The site on this ferredoxin posed a mixed chemical problem: acidic side chains surrounded a patch of small hydrophobic residues and cysteine-bearing loops. A binder had to cover that patch without leaving the nearby carboxylates short of polar partners. All structures and outcomes here were computed, and none was measured.

Target sequence: MADKSNKLSENVPGPYYVDEECIGCEVCVDTAPDNFKMAEDGTHAYVYKQPENDSEKELSEESLASCPVDAIGNDG

Starting 90-residue minibinder: SPFSKREEEEIAKMKSITKRIVKLIRELKKGRDRKRVIAELEENFRRFAAVARRAVNKKIARMYKRGLLREVAKSGSEEAKRLFKEILLQ

Modelled complex:
Amino acid sequence: MADKSNKLSENVPGPYYVDEECIGCEVCVDTAPDNFKMAEDGTHAYVYKQPENDSEKELSEESLASCPVDAIGNDG
Amino acid sequence: SPFSKREEEEIAKMKSITKRIVKLIRELKKGRDRKRVIAELEENFRRFAAVARRAVNKKIARMYKRGLLREVAKSGSEEAKRLFKEILLQ
Repeated sequence: MADKSNKLSENVPGPYYVDEECIGCEVCVDTAPDNFKMAEDGTHAYVYKQPENDSEKELSEESLASCPVDAIGNDG
Repeated sequence: SPFSKREEEEIAKMKSITKRIVKLIRELKKGRDRKRVIAELEENFRRFAAVARRAVNKKIARMYKRGLLREVAKSGSEEAKRLFKEILLQ
């Protein structure tokens, strides 16, 4: 489970966030491109927009579920 | 879900193995019990390769491998890099 005390600073405020465990695999960006993006140096992802509709929320939940290191939370 | 039931099952398997591999790589970086950690790492690379070879979603498998490659590179272990190349890049 992701740890909101270790949220990456680039996340916009809201329930979804990426924490320090991220290994930069890009699965979440591929799955939910309207909400996640890679940092400029390519080392991690972060939430740049919180989900605005049911489709974005479903894809954000799938990004959380498919993160290989459980670095994505929704309790932020 | 954007994934079929089969894809979700494959993702869950690959995720479980990937999480174990990342823990082993991080243990290796700490330098403890290197022989055991390398043996377990090789075993789990082979488990991942077996699941990935049969995966219907090849893109997810490749992205997980990309993340694993980044972790292996950060480990500083030439043996871990060699095992990754032999098992997962071929």

In each round, replacements were made in the parent, the best design up to that point, and judged against it.

## Round 1

K19R, Y64G and R66K shifted predicted binding sharply for the worse. In the parent, Lys19 and Arg66 formed salt bridges with target Asp70 and Glu26, while Tyr64 lay against target Val27 and Pro68 and hydrogen-bonded to the Ser66 backbone. The variant could not be placed reliably. Both charges survived, making the lost ring the likeliest cause, though it was not tested alone.

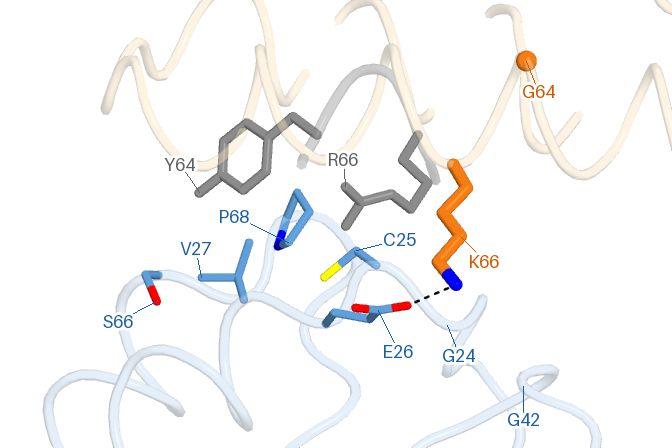
R66K and Y64G near target Glu26, Val27 and Pro68, with old side chains gray, new ones orange and target residues blue. Each close-up shows one of several predicted models, with close polar atoms joined by dashes; a bond that most other predictions lack is treated as absent in the text.

## Round 2

V37A, K65A and K85R were predicted to leave the binder about as good as before. These positions, in its second, third and fourth helices, made no steady target contact with either side chain. The parent was kept.

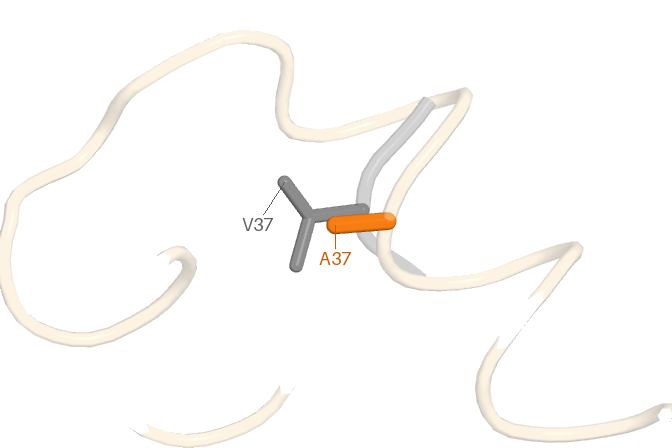
V37A, with no target residue close enough to draw.

## Round 3

F3R, R26P and R70L were predicted to be severely detrimental, leaving no dependable pose. The parent's Phe3 had touched target Glu62, its Arg26 had paired with target Glu21, and its Arg70 had bound target Glu26 and the backbones of Gly24 and Gly42. Leucine cannot supply those polar bonds, and proline probably also disturbed the first helix.

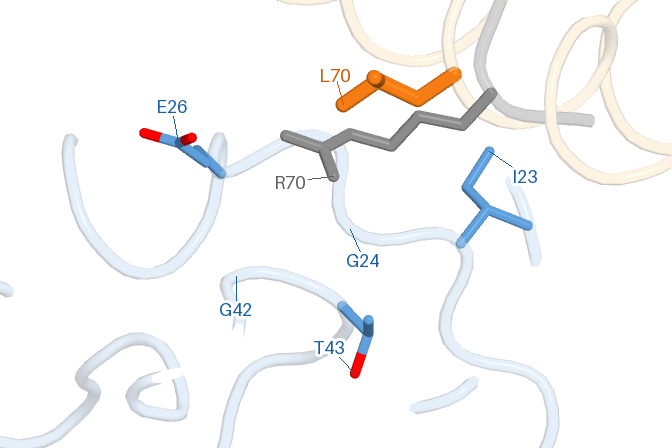
R70L overlaid on the parent's pose, near target Gly24, Glu26 and Gly42.

## Round 4

For F3Y with T18I, the model expected binding to fall steeply. Binder Phe3, in the N-terminal loop, had rested on target Glu62, and Thr18, in the first helix, on target Pro68. The variant found no convincing position, and those contacts did not explain why such modest changes cost so much.

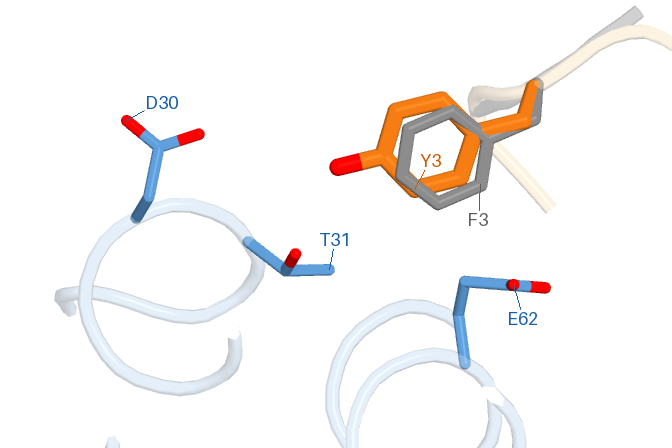
F3Y overlaid on the parent's pose, near target Thr31 and Glu62.

## Round 5

With E8R, K15M and M63K, predicted binding moved downward. Binder Arg8 removed a like-charge clash with target Glu62 but scarcely reached it. Met15 stayed against target Pro68, yet lacked lysine's bonds to Asp70 and the Ala65 backbone. Lys63 gained salt bridges to target Glu26 and Asp30, but both it and binder Ile60 lost touch with target Val27. The new ion pairs apparently did not repay these losses.

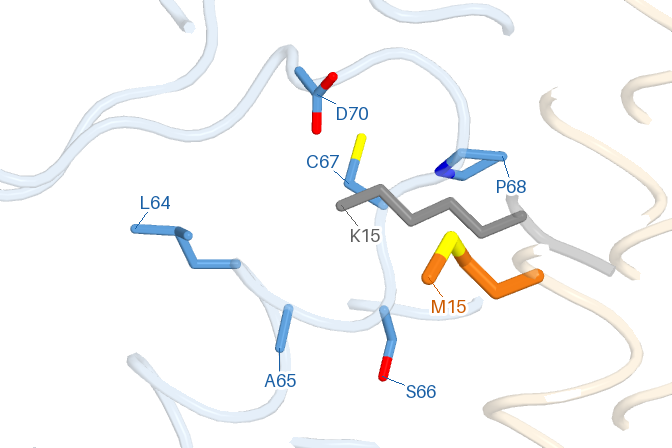
K15M near target Ala65, Pro68 and Asp70.

## Round 6

Following K19F and V22A, the binder was predicted to bind far more weakly, with no trustworthy pose. In its first helix, phenylalanine could not reproduce the Lys19 salt bridge to target Asp70, and alanine shortened the side chain that had met target Val69. Either loss may have mattered.

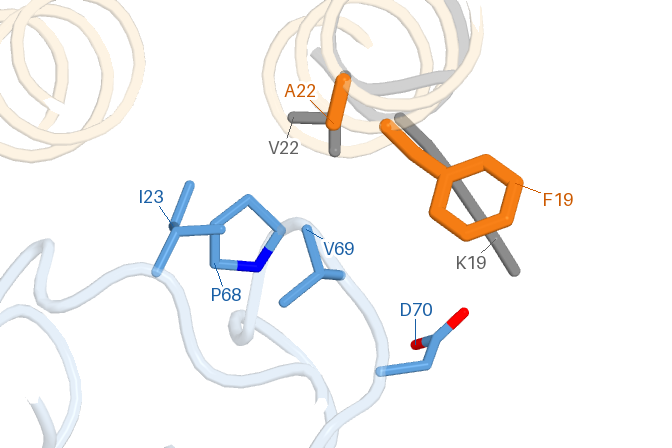
K19F and V22A overlaid on the parent's pose, near target Val69 and Asp70.

## Round 7

F3I and V22T left predicted binding roughly where it was, so the parent stayed. Binder Thr22, shaped much like valine, still met target Val69. Ile3 and its neighbor Pro2 let go of target Glu62, suggesting that this packing contributed little.

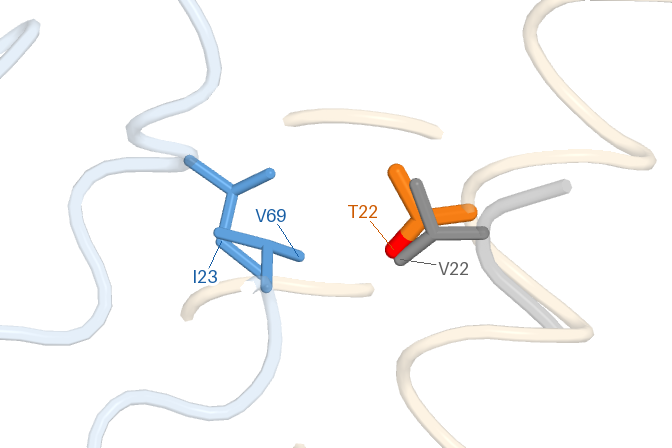
V22T near target Ile23 and Val69.

## Round 8

R26W and E71M were predicted to make a much poorer binder, which could not be docked with confidence. Tryptophan removed the charge that had paired with target Glu21. Binder Glu71 had packed against target Ile23, and although methionine looked a reasonable partner for it, the combination gave no sign of a benefit.

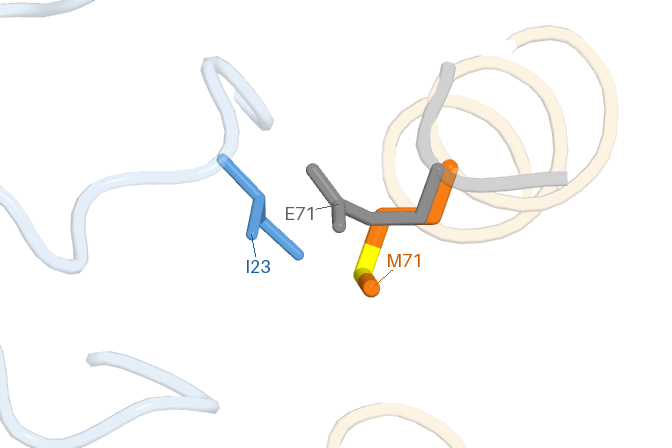
E71M overlaid on the parent's pose, near target Ile23.

## Round 9

K19T, R66L and E71T were predicted to harm binding badly, and the pose became uncertain. The binder gave up its salt bridges from Lys19 to target Asp70 and from Arg66 to target Glu26, and shortened the side chain against target Ile23. Losing charge on both contacting helices plausibly left too little to hold this acidic surface.

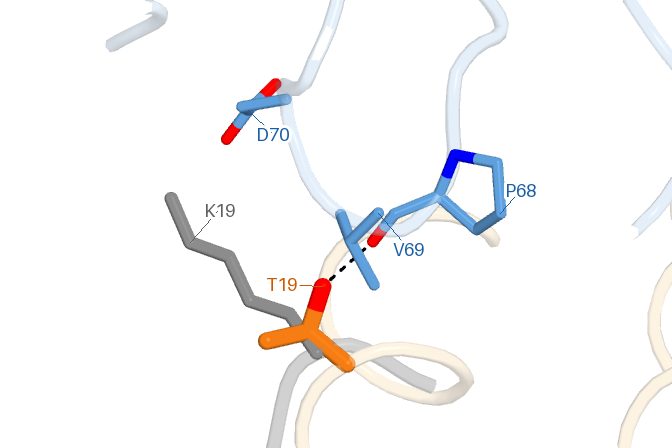
K19T near target Pro68, Val69 and Asp70.

## Round 10

For F3K, R26H and R66Q, binding was expected to drop heavily, and no reliable complex emerged. Histidine and glutamine can donate hydrogen bonds, but are shorter than arginine and largely uncharged, so they probably served target Glu21 and Glu26 poorly. A lysine introduced near target Glu62 did not compensate.

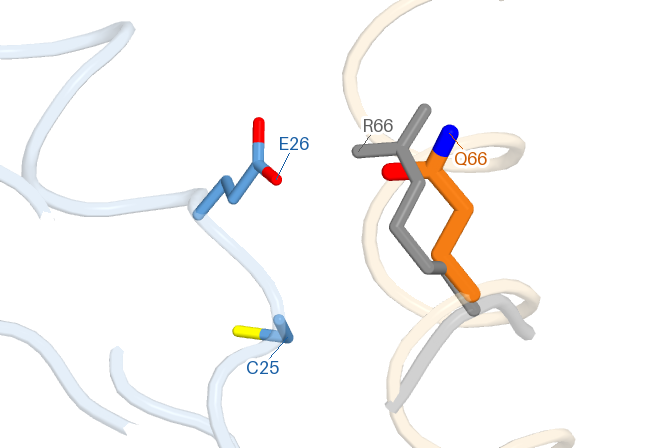
R66Q near target Cys25 and Glu26.

## Round 11

P2H and E71R sent predicted binding far downward. Binder His2 exchanged proline's packing on target Leu59 and Glu62 for a backbone hydrogen bond to Glu62. Arg71 only grazed target Glu21 and Ile23, whereas glutamate had packed against Ile23. Extra positive charge without a well-placed partner seemed a poor trade for packing.

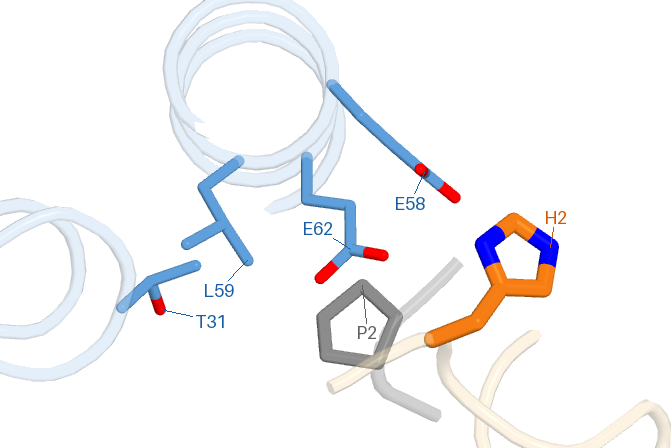
P2H near target Leu59 and Glu62.

## Round 12

Following A50R and R70K, the binder was predicted to bind more strongly, and it became the parent. Position 50, in its second helix, made no steady contact before or after. Lys70 kept arginine's bonds to target Glu26 and the Gly24 and Gly42 backbones, while binder Met63 gained packing on Glu26. Lysine may have fitted these loops better, or Arg50 may have added long-range attraction; the contacts did not settle it.

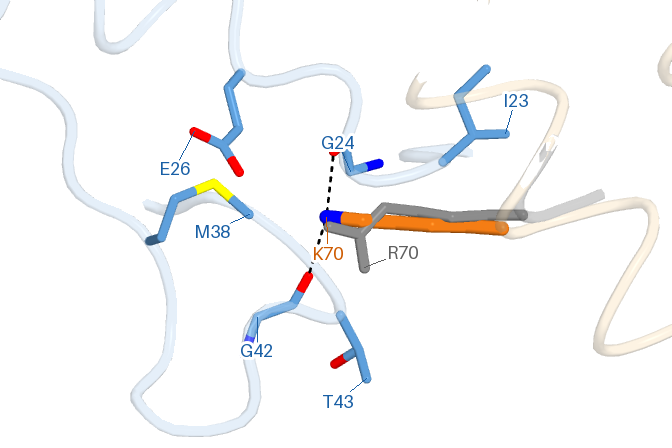
R70K near target Gly24, Glu26 and Gly42.

## Round 13

R26K and K70R shifted predicted binding unfavorably. Binder Lys26 kept the salt bridge to target Glu21 but lost the backbone hydrogen bond that arginine made there in this parent. Arg70 retained its polar bonds but no longer packed on target Gly24, and binder Glu8 again approached the like charge of target Glu62. Conserving charge had not conserved the fit.

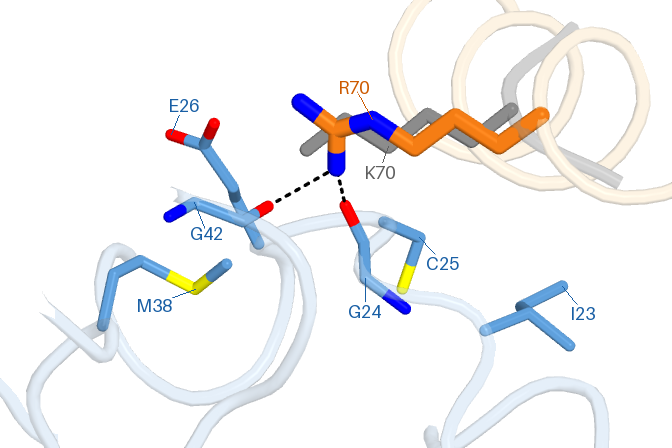
K70R near target Gly24, Glu26 and Gly42.

## Round 14

Y64E and L68Q were predicted to leave a far poorer binder, without a credible pose. In its third helix, glutamate put a negative charge where the ring had spanned target Val27 and Pro68, an unpromising match for nonpolar surface on an acidic protein. Leu68 had only brushed target Ile23, though glutamine might have unsettled the binder's own fold.

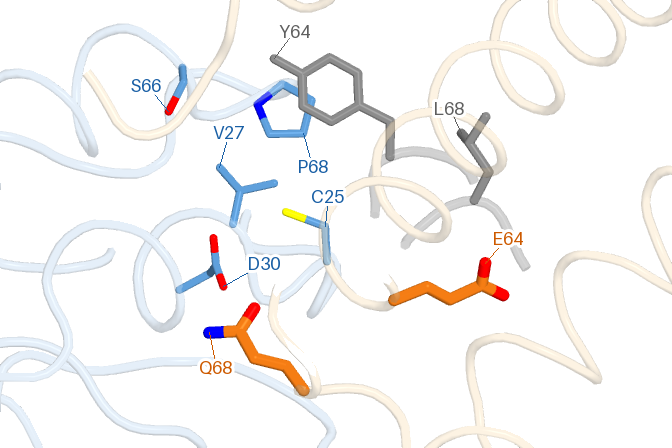
Y64E and L68Q overlaid on the parent's pose, near target Val27, Ser66 and Pro68.

## Round 15

F3Y, T18I and I60M were predicted to be beneficial, and all were carried forward. Binder Tyr3 packed against and hydrogen-bonded to target Glu62, where phenylalanine had made no steady contact in this parent. Ile18 offered target Pro68 a more hydrophobic partner, and Met60 stayed on target Val27. The first two replacements had fared badly in round 4, so their effect apparently depended on I60M, the round 12 changes, or both.

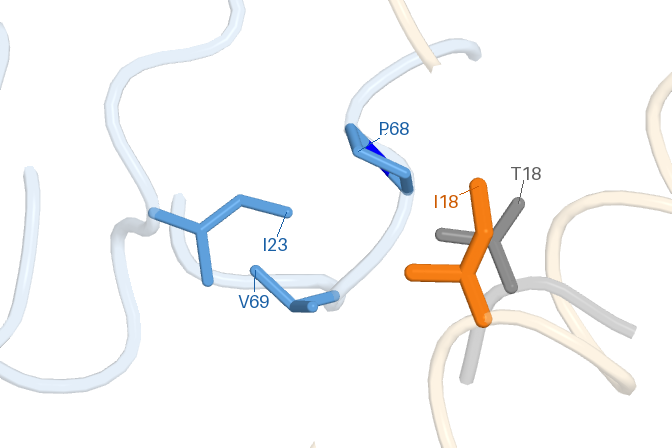
T18I near target Ile23, Pro68 and Val69.

## Round 16

For Y64H with K70R, the model expected a large fall in binding and offered no firm pose. Histidine, smaller and more polar than tyrosine, probably could not both cover target Val27 and Pro68 and reach the Ser66 backbone. Arginine at binder position 70 had supported a pose before, which pointed toward position 64.

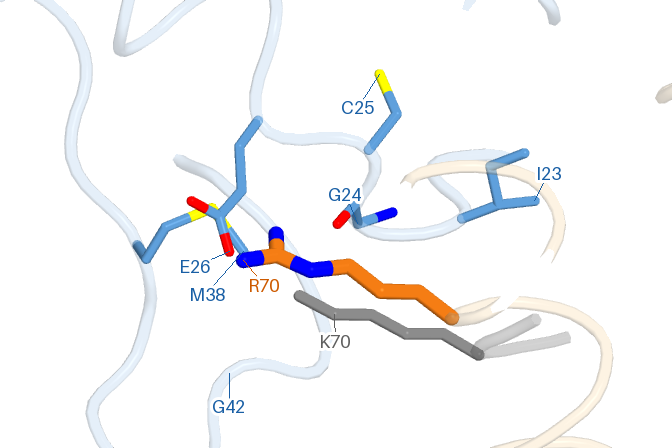
K70R overlaid on the parent's pose, near target Gly24, Glu26 and Gly42.

## Round 17

With K15A, K19L and V22A, the predicted direction was steeply downward, and the binder's placement became unreliable. Both lysines had paired with target Asp70, Lys15 had also bonded to the target's Ala65 and Cys67 backbones, and Val22 had by then settled against target Ile23. The first helix was presumably left with little grip.

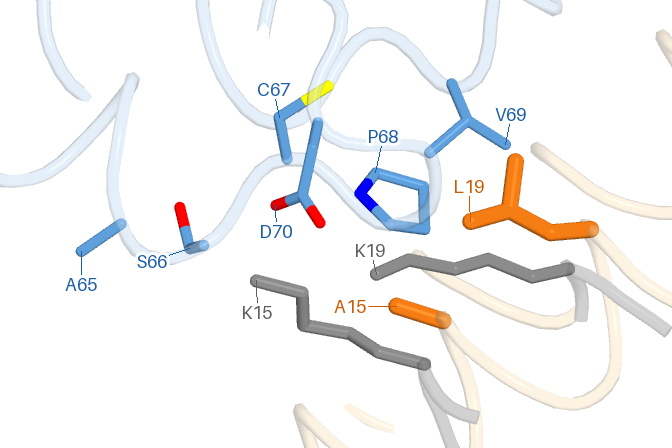
K15A and K19L overlaid on the parent's pose, near target Ala65, Cys67 and Asp70.

## Round 18

Following M63R and E71A, binding was predicted to be much weaker. Binder Arg63 formed a salt bridge with target Asp30, but binder Lys59 lost its own, and positions 60 and 63 both left target Val27. Ala71 hardly reached target Ile23, and binder Lys70 lost its bond to target Gly42. As in round 5, charge at position 63 came with an uncovered valine.

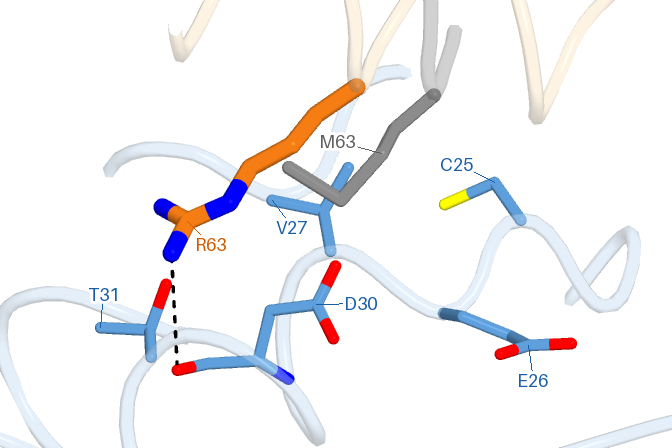
M63R near target Val27 and Asp30.

## Round 19

K70R and K74R left predicted binding essentially unchanged, and the parent was retained. Binder Arg74 reached the backbone of target Ile23, where lysine had merely skimmed Cys22 and Thr43. Meanwhile Arg70 lost the hydrogen bond to target Gly42, and Tyr3 lost its bond to target Glu62. Gains and losses seemed to cancel.

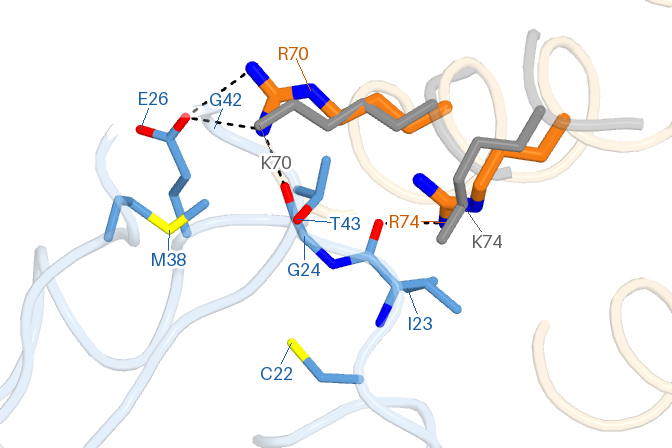
K70R and K74R near target Ile23, Glu26 and Gly42.

## What the site favored

The best design came from round 15 and carried F3Y, T18I, A50R, I60M and R70K. It was predicted to bind far better than the start, with a confidently modelled interface.

Its sequence: SPYSKREEEEIAKMKSIIKRIVKLIRELKKGRDRKRVIAELEENFRRFARVARRAVNKKMARMYKRGLLKEVAKSGSEEAKRLFKEILLQ

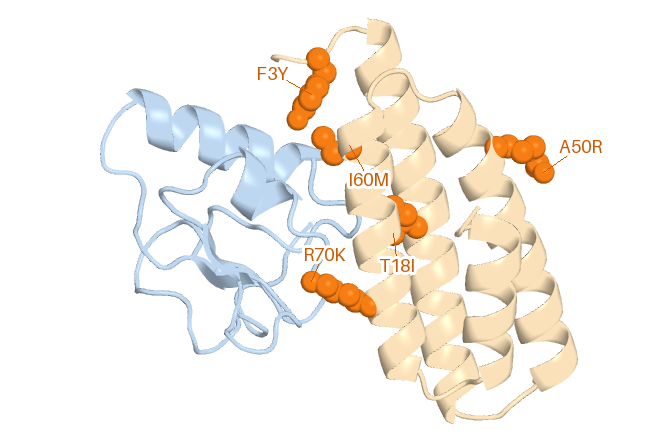
The final complex, with the target pale blue, the binder pale orange and side chains changed from the start as orange spheres.

The predictions favored a nonpolar center: binder Tyr64 across target Val27 and Pro68, Met60 and Met63 on Val27, and Ile18 on Pro68. Around it they favored long basic side chains, with binder Lys15 and Lys19 at target Asp70, Arg26 at Glu21, Lys59 at Asp30, and Arg66 and Lys70 at Glu26. Lys15 and Lys70 also reached the target's backbone, although arginine remained workable at position 70. At the edges, binder Tyr3 suited target Glu62, while Val22 and Glu71 packed on target Ile23.

Because replacements always came in groups, single-position lessons remained inferences. The predictions argued against removing the salt-bridging charges, replacing Tyr64 or Glu71, or putting charge at position 63, where covering the target's valine appeared to matter more than another ion pair.